How does a small helical protein hold on to a surface where arginines and lysines lie among hydrophobic side chains and exposed loop backbone? That is the problem posed by this site on an RNA 2',3'-cyclic phosphodiesterase from a Gammaproteobacteria bacterium. All structures and binding changes here are computed, not measured in the lab.

Target sequence: MAGTVTEFLLEPVLTDDSQTDAIKKRRLFFALWPSEKQRQIIDSAIEPCKASLAGKWISRDNLHVTLVFIGGFPEKDIPALQAAAANIRSPAIRLRFERIDFWARPKIMCLQADFFPSQLIELVRSLEKAATRFGFQPEKRSYQPHMTIARRARFFESIRLAQPVELQWSDFHLIESVSTPAGVQYKPLKQ

Starting minibinder, 63 residues: MTEKEFKRIWKEYKSLMLNDASYEEVEAFFEKYEKIYGPEELEYLADILETLFMEEAYQNGEI

The predicted pose of the binder on its target:
């Protein structure tokens, strides 16, 4: 049952008519990817808040900060995308998350960083530019770094963390969003 | 479920969320489909619908 649903929802990524079977797409995005130690820090900071919140918690293995959402992307072009991204150096990026916010339309809880270095914006723009030759259209609105921690959330007033979460990265990853019988799993692609 | 069934459910879900559905309305939507598909398939369906909604909202500049 679960395998059948996965096959219907993902394997035949719908494109136009005659070339559907010849073009495989994979769902991709660029992200800052937490280490195991960073995931433990995030979990510890959130745990005291959970009793007062209602939602479906994101698997700790799926926690991330999105840089560029690409979406469906032709599998044959992935090596070229990786090569283009390999030319981009990430500076050290430090983010400080001090609160949990509710985002009403998607009904999610997220950690949001109010302040972030201009180098993060430059990284996002560089990654967007690298993707444009593959048909990517850059996002028009301002980039706001956040980390989704729960879905199907009930409304709540923003909560200040007793222990702010401060994380630092010096690299980024190309991530695949894979649907499995156990749910959506995010997996870094190997270079 | 079939691709045709999924597309119908996705259209229903997207309309619900774009019209700023309440928490209770969203939960009623999922309860309806839990009765049809059972709890395990519903969990999977919800994960996919939520992921697709976030993907489209990102591309449309809505979040």
């Amino acid at each position: 049952m679960a395998g059948t649903v996965t096959e219907f929802l993902l394997e035949p990524v719908l494109t136009d008519d005659s070339q559907t079977d010849a073009i495989k797409k994979r769902r991709l995005f660029f992200a800052l990817w937490p280490s195991e130690k960073q995931r433990q820090i995030i979990d510890s900071a959130i745990e005291p808040c959970k009793a007062s919140l209602a939602g479906k918690w994101i698997s700790r293995d799926n926690l991330h900060v999105t840089l560029v959402f690409i979406g469906g992307f032709p599998e044959k072009d992935i090596p070229a995308l990786q090569a283009a991204a390999a030319n981009i150096r990430s500076p050290a990026i430090r983010l400080r998350f001090e609160r949990i916010d509710f985002w009403a339309r998607p009904k999610i809880m997220c950690l949001q960083a109010d302040f972030f270095p201009s180098q993060l914006i430059e990284l996002v723009r560089s990654l967007e530019k690298a993707a444009t030759r593959f048909g990517f259209q850059p996002e028009k609105r301002s980039y706001q770094p956040h980390m989704t921690i729960a879905r199907r959330a009930r409304f709540f007033e923003s909560i200040r963390l007793a222990q702010p979460v401060e994380l630092q990265w010096s690299d980024f990853h190309l991530i695949e969003s894979v649907s499995t019988p156990a749910g959506v799993q995010y997996k870094p692609l190997k270079q | 479920m079939t691709e045709k069934e999924f597309k119908r459910i996705w259209k229903e879900y997207k309309s619900l969320m774009l019209n700023d559905a309440s928490y209770e309305e969203v939960e009623a939507f999922f309860e309806k489909y839990e009765k049809i598909y059972g709890p395990e398939e519903l969990e999977y369906l919800a994960d996919i619908l939520e992921t697709l909604f976030m993907e489209e909202a990102y591309q449309n500049g809505e979040i």

Each variant is compared with the parent, the best design so far. Substituted residues always belong to the binder, and the partners they touch belong to the target.

## Variant 1: M17Q, I36E, E62I

M17, in helix 1, rests against the target's P106 and K107. I36 has no steady partner, and E62 grazes R105 and R141. Is the predicted effect of these substitutions on affinity enhancing, neutral or detrimental?

Detrimental. The complex cannot be modelled reliably, so the new contacts are unknown. A polar glutamine may suit the proline less well than methionine does.

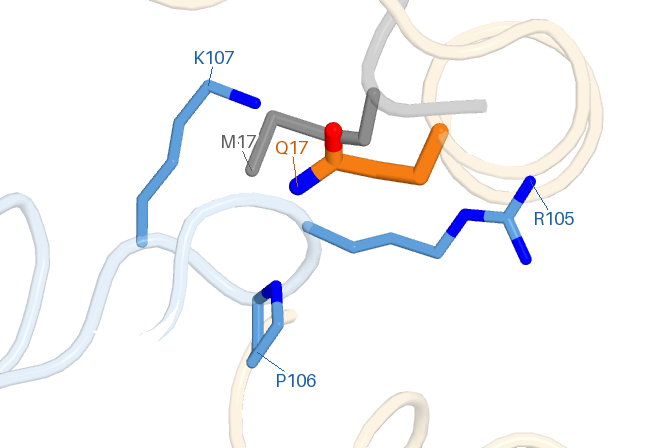
M17Q near target R105, P106 and K107, with the old side chain gray, the new one orange and target residues blue. Only one of the repeated predictions is pictured each time, with dashes for its possible hydrogen bonds; the text follows the consensus of the predictions, so the two can differ.

## Variant 2: A46I, D47Q

In helix 3, A46 just reaches the target's R152. D47 forms a salt bridge with R151, touches G183 and V184, and hydrogen-bonds to the V184 backbone. Are these substitutions predicted to be favourable or unfavourable for binding?

Strongly favourable. I46 lies against R152, while Q47 gives up the salt bridge and hydrogen-bonds to S179 and the T180 backbone. Isoleucine probably covers the arginine's hydrocarbon stem, and the longer amide can both donate and accept bonds, though the credit cannot be divided. This variant becomes the parent.

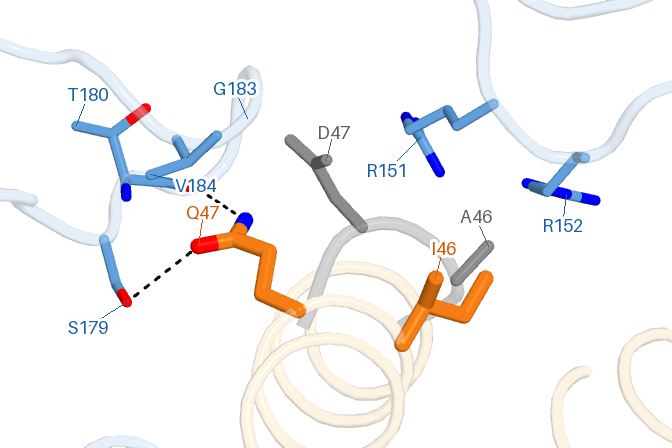
D47Q and A46I with target R151, R152, S179, T180, G183 and V184.

## Variant 3: E24N, E50Q

E24, in helix 2, pairs with the target's R154, and E50, in helix 3, with R151. True or false: with these substitutions, the binder is predicted to bind less well than the parent.

True, and by a wide margin. The binder shifts, N24 hardly reaches R154, and Q50 touches R151 and bonds to the P106 backbone. Neutral amides probably cannot replace the lost charge pairing.

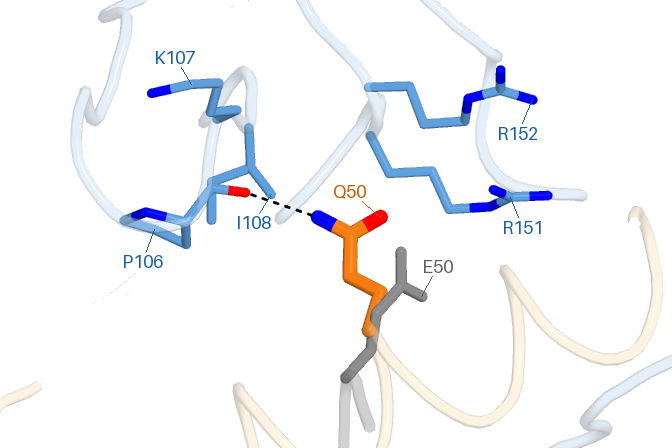
E50Q with target P106, K107, I108, R151 and R152.

## Variant 4: E50Y, Y58R

E50 holds its salt bridge to R151, and Y58, further along helix 3, leans on the target's F69. Would this variant be expected to bind better or worse than the parent?

Far worse. The binder docks differently, with Y50 against K107 and bonded to the A153 backbone, and R58 without a steady partner. Losing an acid and adding a base likely suits this positive site poorly.

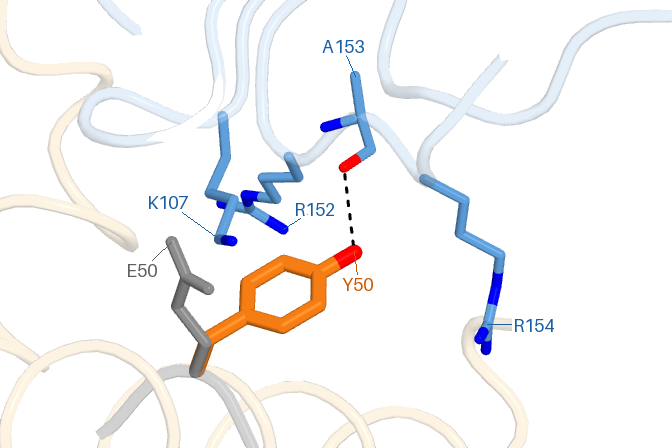
E50Y near target K107, R152, A153 and R154, with the old binder laid onto the new pose.

## Variant 5: Y44H, Q47L

Y44, in helix 3, spreads across the target's P12, V13 and S179 to P181. Q47 bonds to S179 and the T180 backbone. Is the predicted effect enhancing, neutral or detrimental?

Severely detrimental. In a shifted pose, H44 touches P181 and bonds to the T180 and P181 backbone, while L47 meets R151, G183 and V184. Leucine's side chain cannot hydrogen-bond to this loop, which may explain part of the loss.

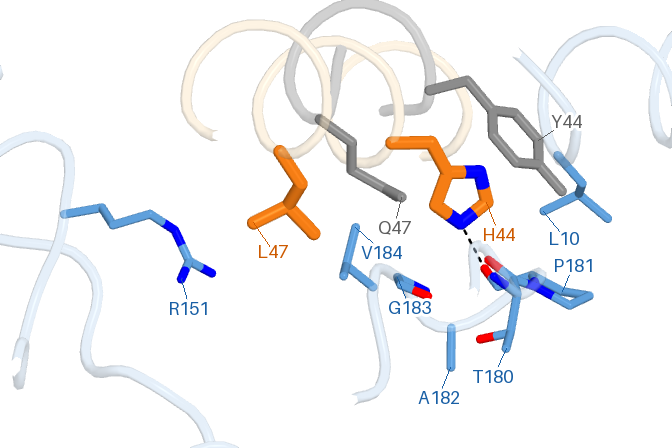
Y44H and Q47L with target R151 and the stretch from T180 to V184.

## Variant 6: E24Y, E40T, E55K

E24 pairs with the target's R154, while in helix 3 E40 touches P181 and E55 touches F69. Does the prediction find these substitutions favourable or unfavourable?

Very unfavourable. No dependable binding arrangement emerges. Removing three acids and adding a lysine plausibly weakens attraction to the basic surface.

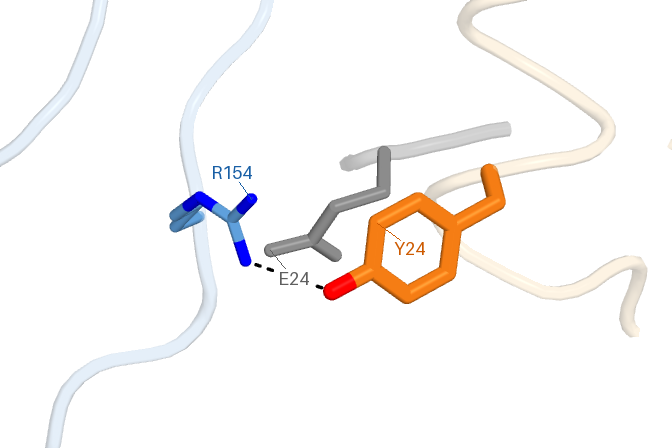
E24Y with target R154.

## Variant 7: E3K, Q47E

E3, in helix 1, sits against the target's like-charged E7, and Q47 bonds to S179 and T180. True or false: computed binding falls below the parent's.

True, far below. The binder moves: K3 touches F8 and pairs with E11, and E47 bonds to the V184 backbone. The new salt bridge evidently does not compensate, and an acid at 47 may suit the loop less well than an amide.

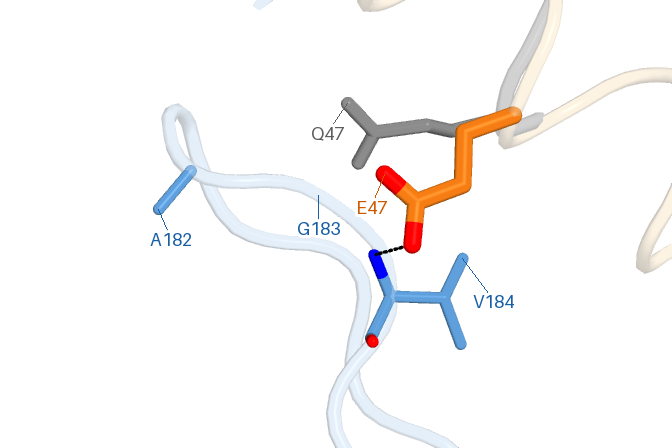
Q47E near target A182, G183 and V184, with the old binder laid onto the new pose.

## Variant 8: E3L, E55D

E3 lies close to the target's E7, and E55 rests on F69. Is this variant predicted to bind better or worse than the parent?

Worse. L3 only skims E7, L10, L14 and D16, while D55 keeps F69 and gains a salt bridge with R27. These contacts do not explain the decline.

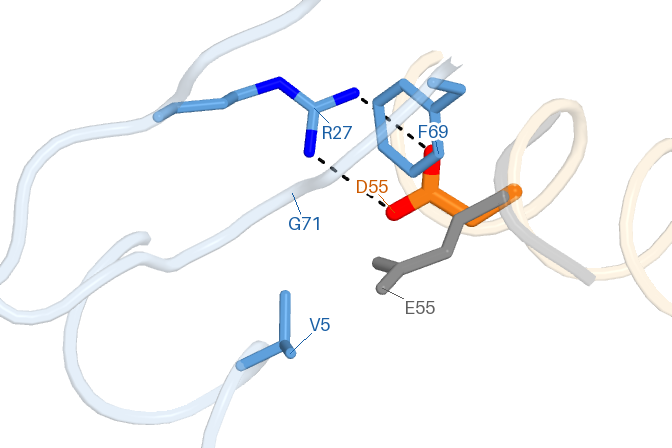
E55D with target V5, R27, F69 and G71.

## Variant 9: F30W, E55L

F30, in helix 2, lies against the target's R152, and E55 against F69. Should the modelled effect be classed as enhancing, neutral or detrimental?

Strongly detrimental. W30 stays on R152, but the binder shifts, L55 moves to R141, and the binder's M17 leaves P106 and K107. The bulkier ring or the lost acid could be unsettling the fit.

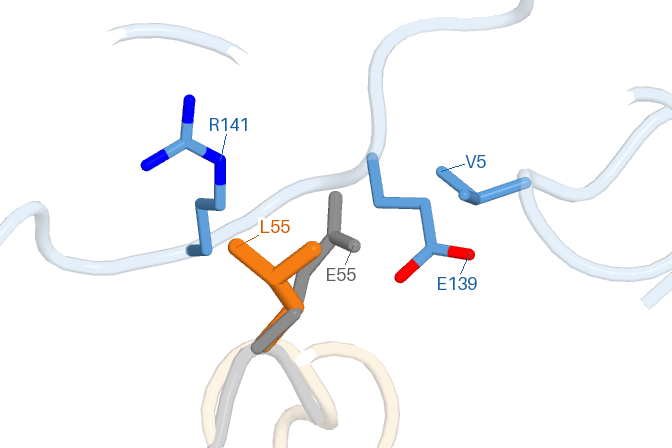
E55L near target V5, E139 and R141, with the old binder laid onto the new pose.

## Variant 10: F6D, S22D

F6, in helix 1, touches the target's T6 and L10, and S22, in the following loop, brushes K107. Is the expected effect on binding favourable or unfavourable?

Highly unfavourable. D6 sits against L9, and D22 finds no lasting partner. Placing a charge against the target's hydrophobic helix is a likely cost, so extra acid does not help everywhere.

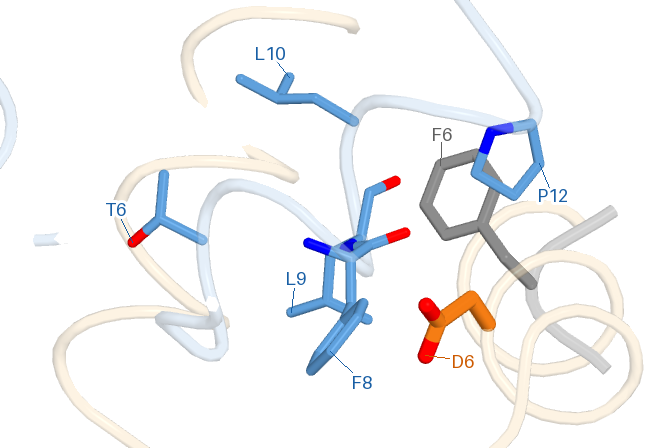
F6D with target T6, F8, L9, L10 and P12.

## Variant 11: F53L, Q59A

In helix 3, F53 covers the target's R105 and P106, and Q59 grazes E139. True or false: this variant is predicted to bind less well than the parent.

True, much less well, and its placement is uncertain. Since Q59 has so little contact, the likelier cause is losing a flat ring that suits both proline and arginine.

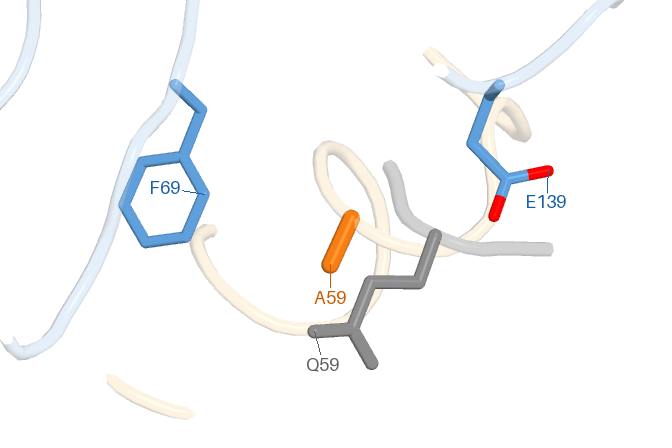
Q59A with target F69 and E139.

## Variant 12: F30L, E40D, E56D

F30 touches the target's R152, E40 touches P181, and E56 faintly meets the target's M1. Would modelled binding be better or worse than the parent's?

Much worse. L30 still reaches R152, but neither aspartate has a steady partner. Shorter reach and the lost ring may both matter, though these small contact changes hardly account for so large a drop.

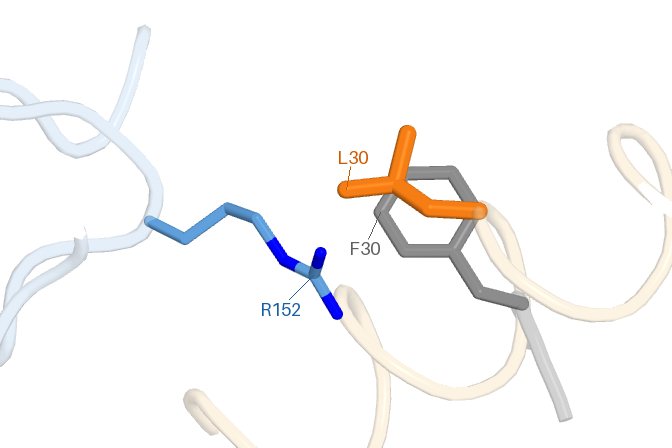
F30L with target R152.

## Variant 13: Y44H, Q47D, Y58L

Y44 and Q47 engage the target from S179 to P181, with Y44 also reaching P12 and V13, and Y58 rests on F69. Is the computed effect enhancing, neutral or detrimental?

Heavily detrimental. The binder slips, H44 bonds to the P181 backbone, D47 regains R151 and the V184 backbone, and L58 meets W103 and H146. As in variant 7, an acid at 47 accompanies a loss, although the other substitutions may share responsibility.

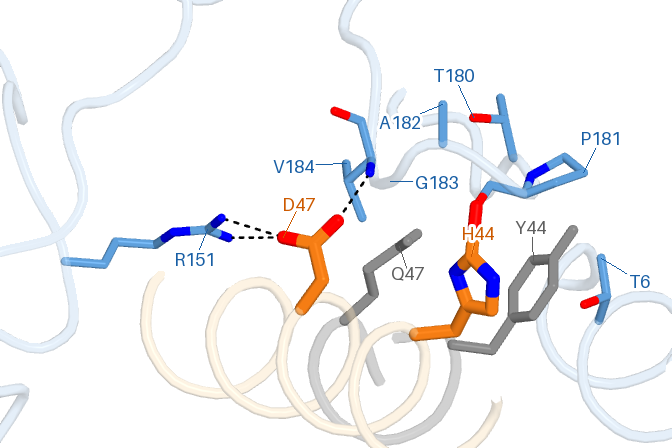
Y44H and Q47D with target T6, R151 and the stretch from T180 to V184.

## Variant 14: E50D, F53A

E50 pairs with the target's R151, and F53 covers R105 and P106. Are these substitutions predicted to be favourable or unfavourable?

Sharply unfavourable. D50 touches R151 without forming the salt bridge, and A53 has no steady contact. Aspartate appears too short to pair well, and alanine too small to replace the ring.

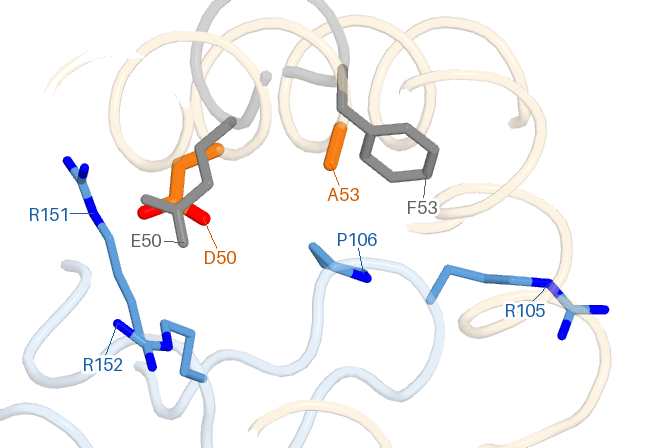
E50D and F53A with target R105, P106, R151 and R152.

## Variant 15: E27Q, E50R

E27, in helix 2, forms a salt bridge with the target's R152, as E50 does with R151. True or false: the variant is expected to bind less well than the parent.

True, by a long way. The model yields no trustworthy complex. Both acids are gone, and R50 would presumably be repelled by the arginines.

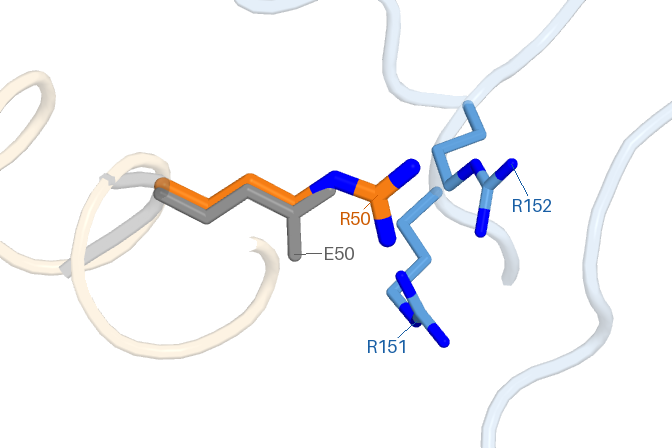
E50R near target R151 and R152, with the variant laid onto the parent's pose.

## Variant 16: Y23N, Q59F, E62S

Y23, in helix 2, lies along the target's R152, A153 and R154. Q59 lightly touches E139, and E62 does the same with R105 and R141. Is predicted binding better or worse than the parent's?

Far worse, with no reliable docking. Y23 has the firmest contacts of the three, so losing its broad ring is the leading suspect.

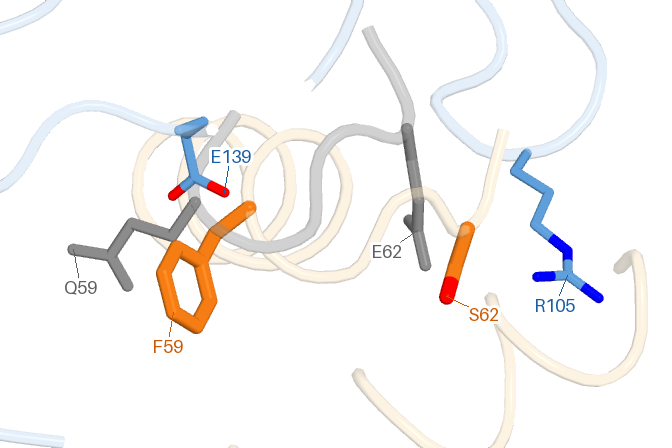
Q59F and E62S near target R105 and E139, with the variant laid onto the parent's pose.

## Variant 17: Y44S, A57L, Q59E

Y44 spans the target's P12, V13 and S179 to P181. Further along helix 3, A57 has no steady partner and Q59 grazes E139. Is the predicted effect enhancing, neutral or detrimental?

Enhancing, and this variant becomes the parent. The binder shifts, S44 bonds to the T180 backbone and touches P181, L57 settles against R105 and P106, and E59 brushes F69. Leucine plausibly adds hydrophobic cover beside the binder's F53, though no substitution is tested alone. The tyrosine proves dispensable here, so the losses with H44 may owe more to the accompanying changes at 47.

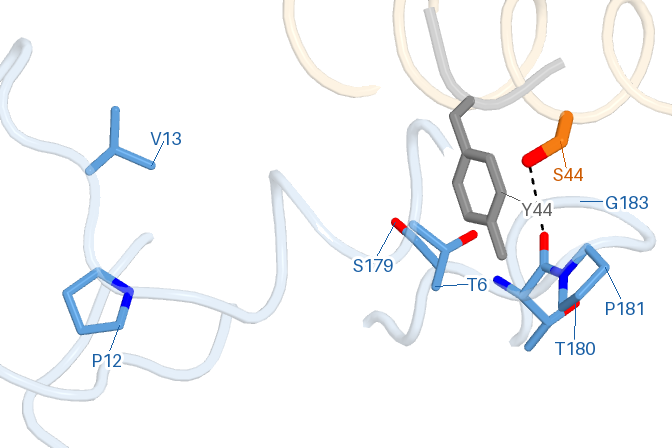
Y44S with target T6, P12, V13, S179, T180, P181 and G183.

## What the target asks of a binder

The best design is variant 17, which carries Y44S, A46I, D47Q, A57L and Q59E and is predicted to bind far better than the start.

Final sequence: MTEKEFKRIWKEYKSLMLNDASYEEVEAFFEKYEKIYGPEELESLIQILETLFMEELYENGEI

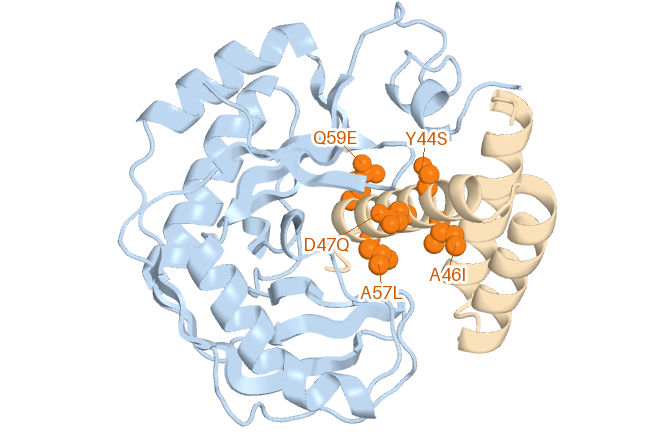
The final complex, with the target pale blue, the binder pale orange and side chains that differ from the start as orange spheres.

Because substitutions always come in groups, each positional preference is an inference. The predictions favour acids that reach the target's arginines: in the final model, the binder's E24 pairs with R154, E27 with R152, E43 and E50 with R151, E55 with R27, and D20 and E62 with R105.

They also favour nonpolar cover on the basic loops, with the binder's M17, F53, M54 and L57 around the target's P106, and its Y23, F30 and I46 along R152 to R154. The binder's F6 and I48 meet the target's V5 and L9, and its Y58 meets F69. Against the target's S179 to V184, the favoured combination is serine at 44 and glutamine at 47, both hydrogen-bonding to backbone.

The predictions argue against neutralising, shortening or reversing E50, shrinking the rings at 23 and 53, and putting a charge at 6 or 47. They also caution against trusting a new salt bridge when the rest of the fit is disturbed.